# Fitting a minibinder to a halobacterial thioredoxin

A tryptophan sits just ahead of the catalytic cysteines of the thiol reductase thioredoxin from Halobacteria. Its broad indole ring is the landmark of the site addressed here by a 65-residue helical minibinder.

Target sequence: MAVTIKDFYADWCGPCKSQEQILEELEAEYDGVEFERIDVDERQEIANEYQVRSLPTLIVENDEGIVDRFVGVTQADDLTDAFEKAQAGAEA

Starting binder sequence: PSIEDNFAREEAKDFDSEEAFAARMRENTAAVKDPEEKRRLFERAMELMREYLAVRAGLIPPHNQ

Structure prediction before any mutation:
Amino acid sequence: MAVTIKDFYADWCGPCKSQEQILEELEAEYDGVEFERIDVDERQEIANEYQVRSLPTLIVENDEGIVDRFVGVTQADDLTDAFEKAQAGAEA
Amino acid sequence: PSIEDNFAREEAKDFDSEEAFAARMRENTAAVKDPEEKRRLFERAMELMREYLAVRAGLIPPHNQ
Repeated sequence: MAVTIKDFYADWCGPCKSQEQILEELEAEYDGVEFERIDVDERQEIANEYQVRSLPTLIVENDEGIVDRFVGVTQADDLTDAFEKAQAGAEA
Repeated sequence: PSIEDNFAREEAKDFDSEEAFAARMRENTAAVKDPEEKRRLFERAMELMREYLAVRAGLIPPHNQ
């Protein structure tokens, strides 16, 4: 199942830079997941659509919808668990 | 409540003093290019930190609407 992770960020969000580094390492080593970065100051309507209320916020989704939502800096282990759940969501 | 306000409120929970929080918020806003926007963000964050400390001290209700 196609999996996307959306990384909602802003220039004024220091912790978002830590999250970006984690995601860059995952993207280099993890195939089958599409990584999107969404600047909430430029894309307010998308942030509203996903009900983003604070930063960083990570949304893991597949073709059937949102699988996991994380608020705050999220470590690679939690993210890879979410990717695998989203890829396996075809059972649902 | 804006995403900016919510971010500042969550950051405030990690600090016991305005001074420590201020240092953190200066780091958080360092990449903001517009000096007036940087100042606005910082000043708003400090306002919210003072509110958080007042709530924690029992001076005002903890309920944030």

Every structure and binding outcome below comes from computation rather than experiment.

In the starting model, the binder's first helix lies against that tryptophan, Trp12, and the target loop from Val52 to Leu55. The binder's Val32 and Leu41 also meet the ring, while its second helix reaches the target's Gly14. Each design is made from the best one so far, called the template, and compared with it.

## 1. Positions 3 and 7

With tryptophan in place of Ile3 and methionine in place of Phe7, the computed interface is likely far worse than the template's. Both positions lie on helix 1. Ile3 nestles among the target's Trp12, Val40 and residues 52 to 55, while Phe7 covers its Trp12, Cys13 and Pro15. The variant cannot be placed reliably. Crowding at position 3 or loss of the ring at 7 could be responsible, and neither change is kept.

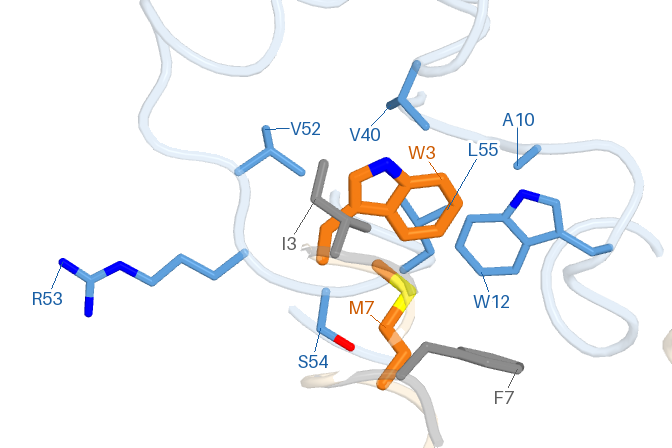
Trp3 and Met7 overlaid on the template pose near target Trp12, Val40 and Leu55, with old side chains gray, new ones orange and target residues blue. Dashes in these pictures mark polar contacts in a single prediction; the text follows the consensus of the predictions, so the two can differ.

## 2. Positions 2 and 11

Against the template, aspartate in place of both Ser2 and Glu11 likely loses heavily on predicted binding. Ser2, just before helix 1, only grazes the target's Arg53, and Glu11, within that helix, grazes its Pro15. Such light contacts do not explain why the model finds no dependable pose. The template stays.

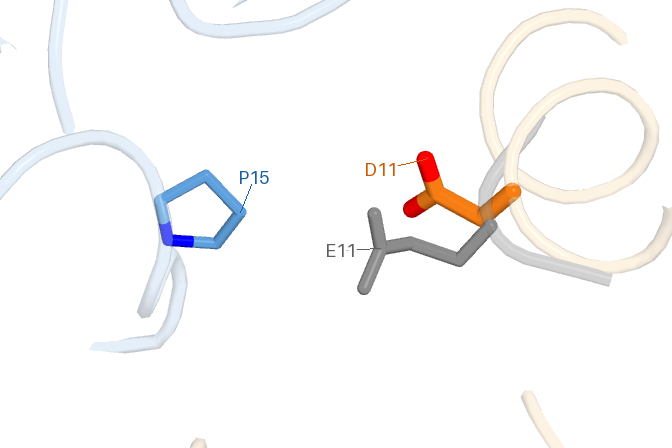
Aspartate in place of Glu11, overlaid on the template pose beside target Pro15.

## 3. Position 3

Relative to the template, valine in place of Ile3 is predicted to bind far worse. Valine keeps the branching of isoleucine but is one carbon smaller, so it may underfill the space between the target's Trp12, Val40 and Leu55. Its own placement is uncertain, and Ile3 remains.

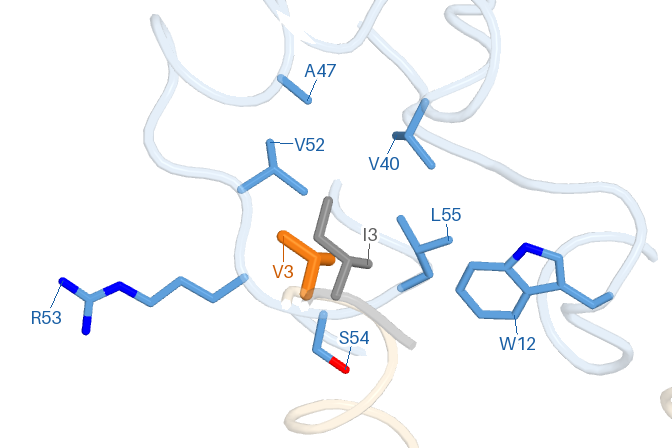
Valine in place of Ile3, overlaid on the template pose among target Trp12, Val40 and Val52 to Leu55.

## 4. Position 32

The computed interface for lysine in place of Val32 is likely worse than the template's. Val32, in the loop after helix 2, rests against the target's Asp11 and Trp12. Lysine could in principle pair with the aspartate, but no trustworthy pose emerges. Compact nonpolar packing seems more useful here, and valine stays.

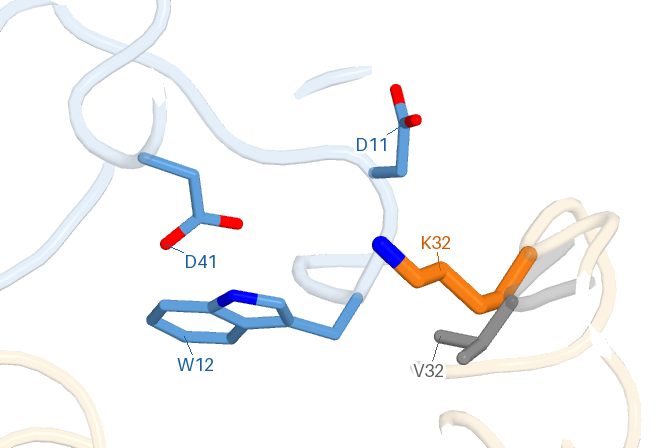
Lysine in place of Val32, with target Asp11, Trp12 and Asp41.

## 5. Position 28

Against the template, phenylalanine in place of Asn28 likely loses by a wide margin on predicted binding. From helix 2, Asn28 touches the target's Gly14 and hydrogen-bonds to its backbone. A phenyl ring cannot supply that bond and needs more room, which may explain why the variant has no clear pose. The change is dropped.

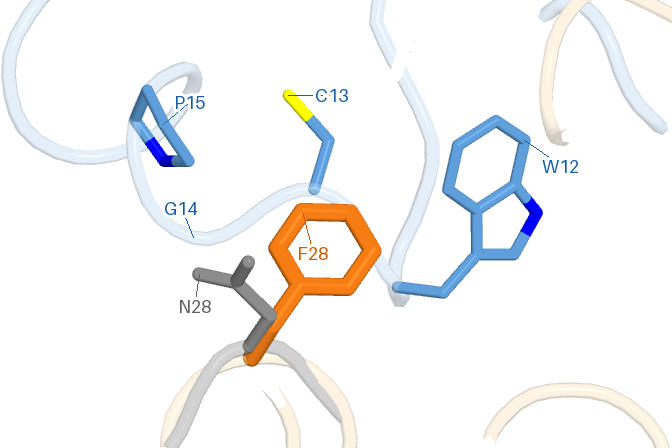
Phenylalanine in place of Asn28, overlaid on the template pose beside target Trp12 to Pro15.

## 6. Position 7

Relative to the template, tyrosine in place of Phe7 is expected to bind worse. The ring that meets the target's Trp12, Cys13 and Pro15 gains a hydroxyl, a group that is costly to bury without a partner. The new pose is too uncertain to confirm that explanation. Phe7 is retained.

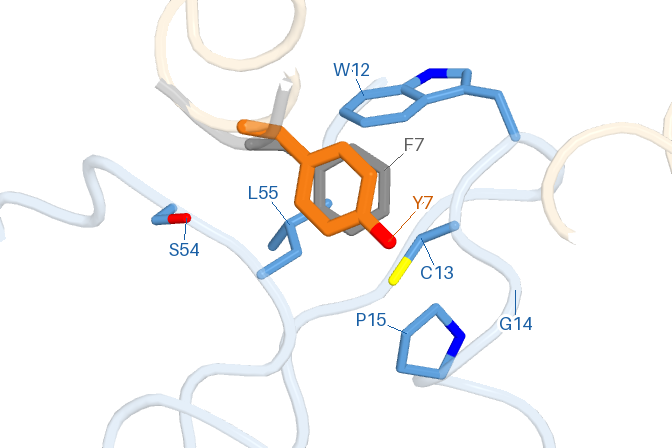
Tyrosine in place of Phe7, with target Trp12, Cys13, Pro15 and Leu55.

## 7. Positions 6 and 7

With phenylalanine in place of Asn6 and asparagine in place of Phe7, the computed interface is likely far worse than the template's. Asn6, on helix 1, hydrogen-bonds to the backbone of the target's Arg53. Swapping these neighbors removes both that amide and the ring beside it from their partners, and leaves no reliable pose. Either loss could matter, and both changes are discarded.

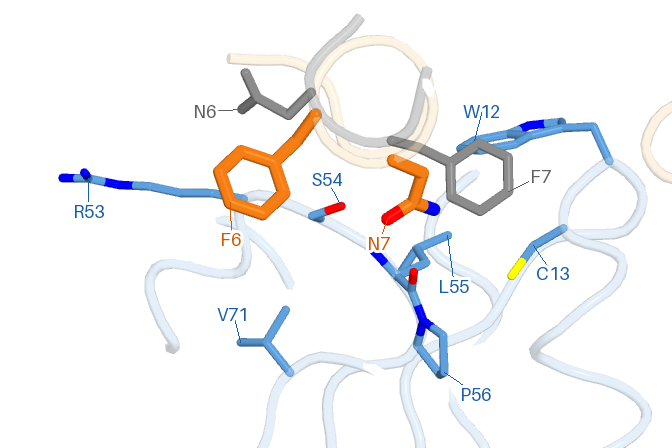
Phe6 and Asn7 overlaid on the template pose near target Trp12, Cys13 and Arg53 to Pro56.

## 8. Position 24

Against the template, glutamine in place of Arg24 likely loses badly on predicted binding. This helix 2 arginine only brushes the target's Pro15, so its contacts explain neither the size of the loss nor the variant's uncertain placement. Arg24 stays.

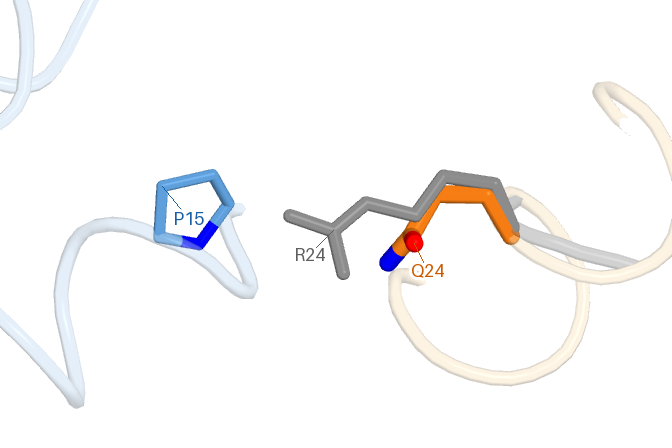
Glutamine in place of Arg24, overlaid on the template pose beside target Pro15.

## 9. Positions 11 and 31

Relative to the template, a design with asparagine in place of Glu11 and serine in place of Ala31 is predicted to bind far worse. Glu11 skims the target's Pro15, and Ala31, in a binder loop, skims its Asp11 and Lys17. No convincing pose results, and the contacts offer little explanation. As in design 2, a poorer helix former replaces Glu11, but neither design isolates that effect. The template is unchanged.

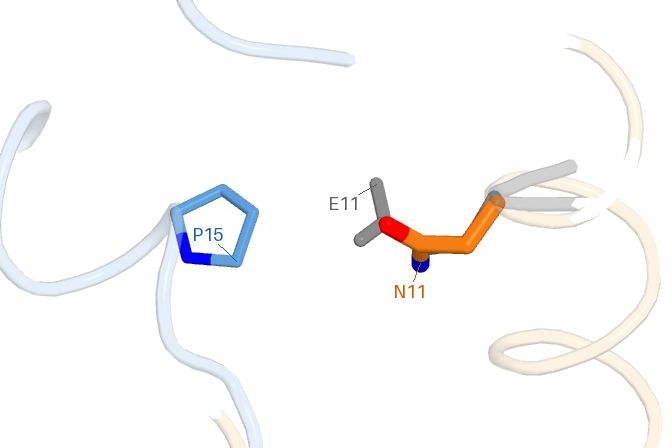
Asparagine in place of Glu11, overlaid on the template pose beside target Pro15.

## 10. Positions 3 and 28

The computed interface for methionine in place of both Ile3 and Asn28 is likely far worse than the template's. Flexible chains replace the branched group beside the target's Val40 and the amide bonded to its Gly14. Either could account for the lack of a settled pose, and neither is carried forward.

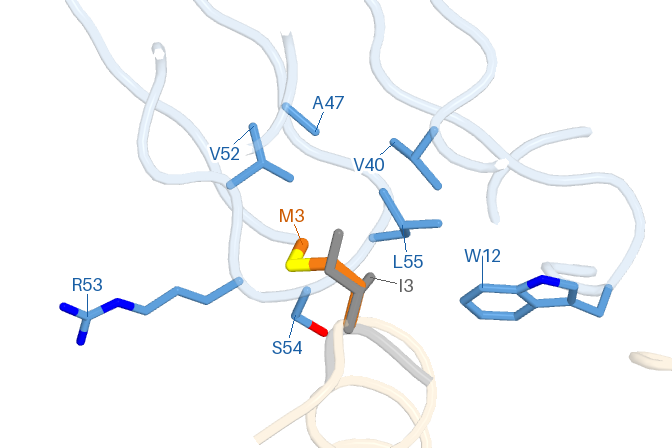
Methionine in place of Ile3, overlaid on the template pose among target Trp12, Val40 and Val52 to Leu55.

## 11. Position 2

Against the template, glutamate in place of Ser2 likely ties on predicted binding. Where serine hardly reaches the target's Arg53, glutamate forms a salt bridge with it. Charge pairs at the edge of an interface compete with water, which may be why this one brings no clear gain. The template keeps Ser2.

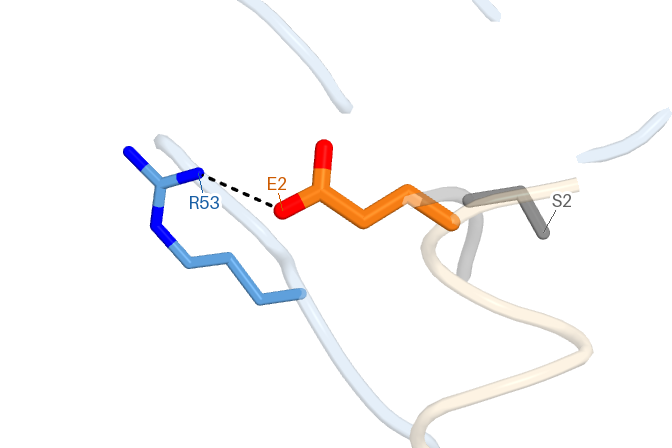
Glutamate in place of Ser2, with target Arg53.

## 12. Position 4

Relative to the template, phenylalanine in place of Glu4 is predicted to bind better. Glu4, on helix 1, lies against the target's Trp12 but holds a negative charge near its Asp41. Phenylalanine keeps the tryptophan contact without that charge. Relief of repulsion, aromatic packing or both appear to outweigh the loss of Asn28's packing against the target's Gly14. This design becomes the template.

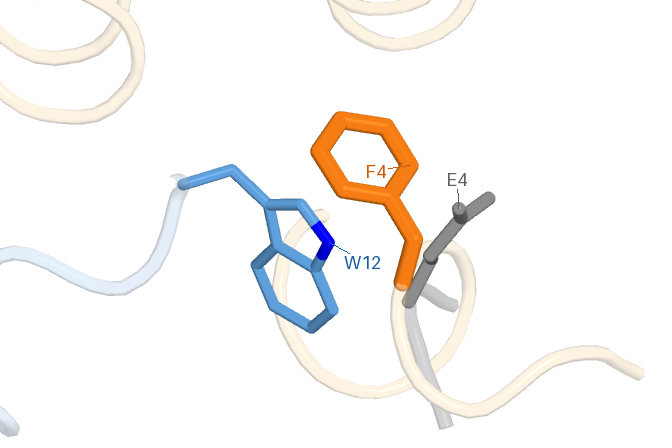
Phenylalanine in place of Glu4, with target Trp12.

## 13. Position 37

The computed interface for arginine in place of Glu37 is likely far better than the template's. Glu37, on helix 3, makes no lasting contact with the target. Arginine forms salt bridges with the target's Asp11 and Asp41, suggesting that a long, positive side chain suits this acidic patch. Arg37 joins Phe4 in the template.

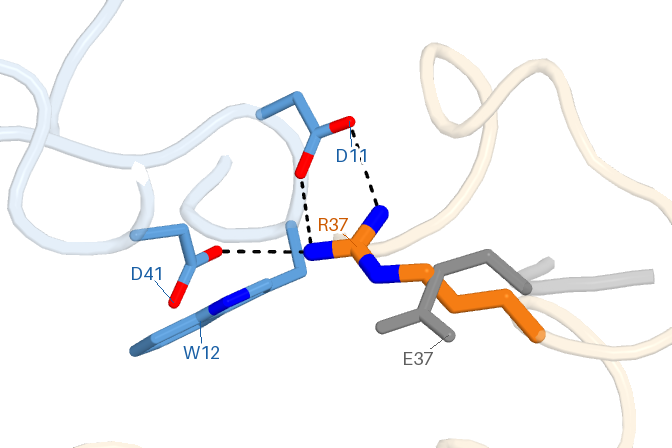
Arginine in place of Glu37, with target Asp11, Trp12 and Asp41.

## 14. Positions 29 and 32

Against the template, a design with methionine in place of Thr29 and lysine in place of Val32 likely loses heavily on predicted binding. On helix 2, Met29 touches the target's Trp12, as threonine does. Lys32 keeps valine's contact with the target's Asp11 but leaves Trp12, and the binder's Arg37 loses its bridge to Asp11. Design 4 casts suspicion on the lysine, which may interfere with the arginine here. The pair is not adopted.

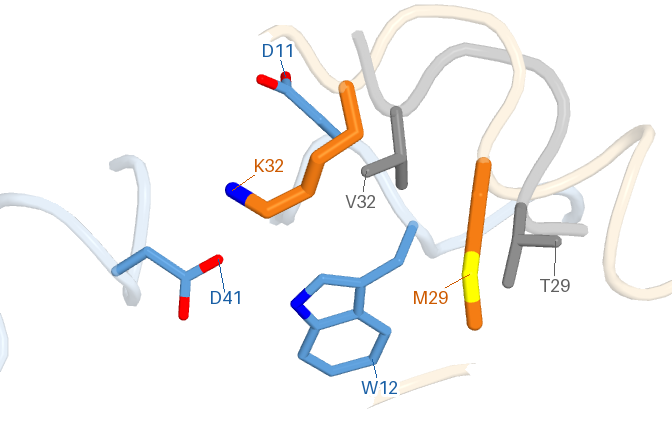
Methionine in place of Thr29 and lysine in place of Val32, with target Asp11, Trp12 and Asp41.

## 15. Positions 29 and 43

Relative to the template, a design with methionine in place of Thr29 and alanine in place of Glu43 is expected to bind better. Met29 again meets the target's Trp12, while Asn28 regains its packing against the target's Gly14 and gains a backbone-to-backbone hydrogen bond with it. Position 43, on helix 3, has no stable target contact before or after. Methionine may cover the indole better, and alanine may steady the helix, but their effects cannot be separated. Both enter the template.

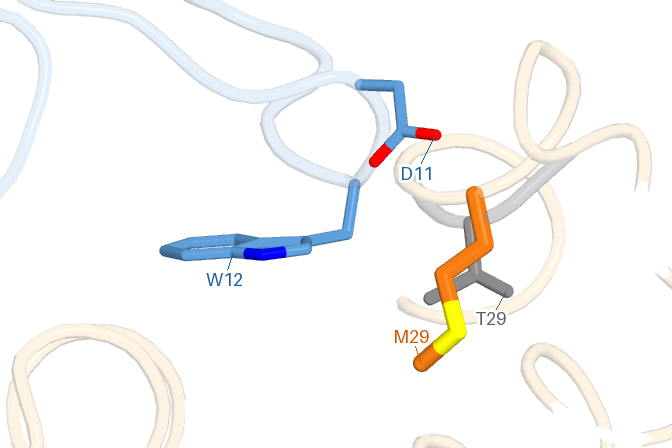
Methionine in place of Thr29, with target Asp11 and Trp12.

## 16. Position 28

The computed interface for glutamine in place of Asn28 is likely far worse than the template's. Glutamine still hydrogen-bonds to the backbone of the target's Gly14, but the close packing and the bond between the backbones disappear. Its extra carbon may hold the chains apart. Asn28 stays.

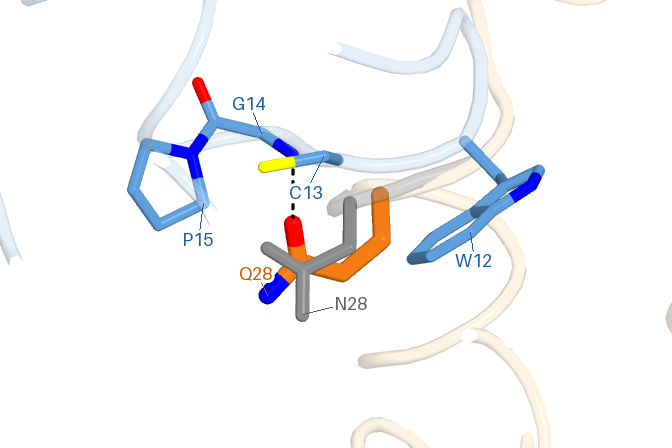
Glutamine in place of Asn28, with target Trp12, Cys13, Gly14 and Pro15.

## 17. Position 29

Against the template, leucine in place of Met29 likely loses on predicted binding. Both side chains lie against the target's Trp12, so the contacts alone do not explain the difference. Unbranched methionine may mold itself to the ring more easily, and it is retained.

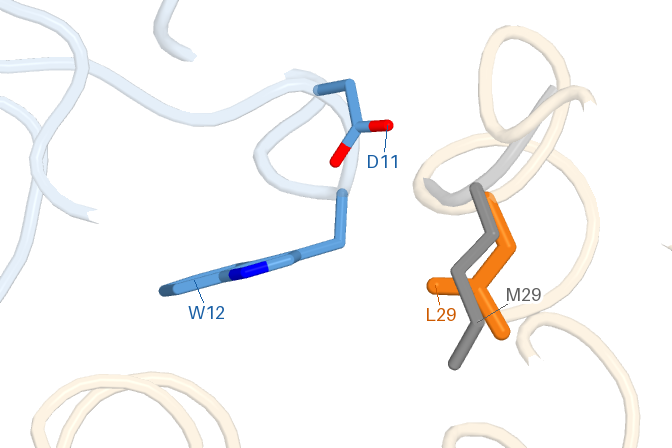
Leucine in place of Met29, with target Asp11 and Trp12.

## 18. Positions 4 and 7

Relative to the template, a design with leucine in place of Phe4 and valine in place of Phe7 is predicted to bind far worse. Both new residues still touch the target's Trp12, but Val7 trades the target's Cys13 and Pro15 for Ser54 and Leu55. The binder's Glu11 now leans on Pro15, its Ile3 loses the target's Val52, and its Asn28 loses the backbone-to-backbone bond with Gly14. The smaller side chains seem to let the binder shift, though neither can be blamed alone. The template stands.

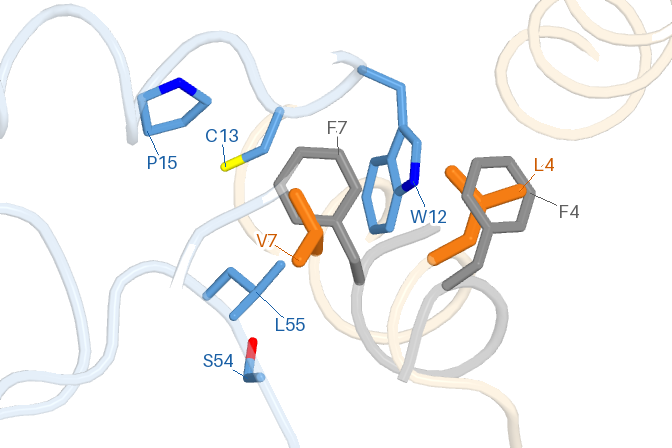
Leucine in place of Phe4 and valine in place of Phe7, with target Trp12, Cys13, Pro15, Ser54 and Leu55.

## What this target wants from a binder

Design 15 is the best overall, carrying Phe4, Met29, Arg37 and Ala43. It is predicted to bind far better than the start, and its interface is modelled with confidence.

Final binder sequence: PSIFDNFAREEAKDFDSEEAFAARMRENMAAVKDPERKRRLFARAMELMREYLAVRAGLIPPHNQ

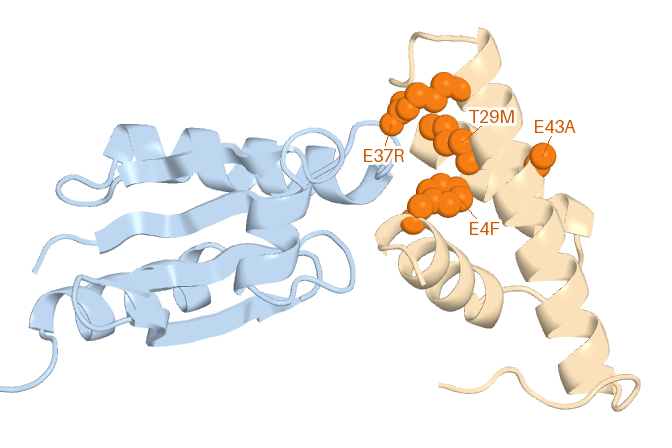
The final complex, with the target pale blue, the binder pale orange and side chains that differ from the start as orange spheres.

The predictions favor a nonpolar collar around the target's Trp12, built from the binder's Ile3, Phe4, Phe7, Met29, Val32 and Leu41. Shape matters within it: isoleucine is preferred to valine at 3, phenylalanine to tyrosine at 7, and methionine to leucine at 29.

Around this collar, they favor arginine at 37 facing the target's Asp11 and Asp41, and a short amide at 28 against its Gly14. The binder's Asn6 bonds to the backbone of the target's Arg53, although its contribution is never tested alone.

The same predictions argue against acidic residues at 4 and 37, lysine at 32 and larger side chains at 28. An added salt bridge at position 2 brings no clear benefit, and Arg24 is best left alone despite its faint contact with the target.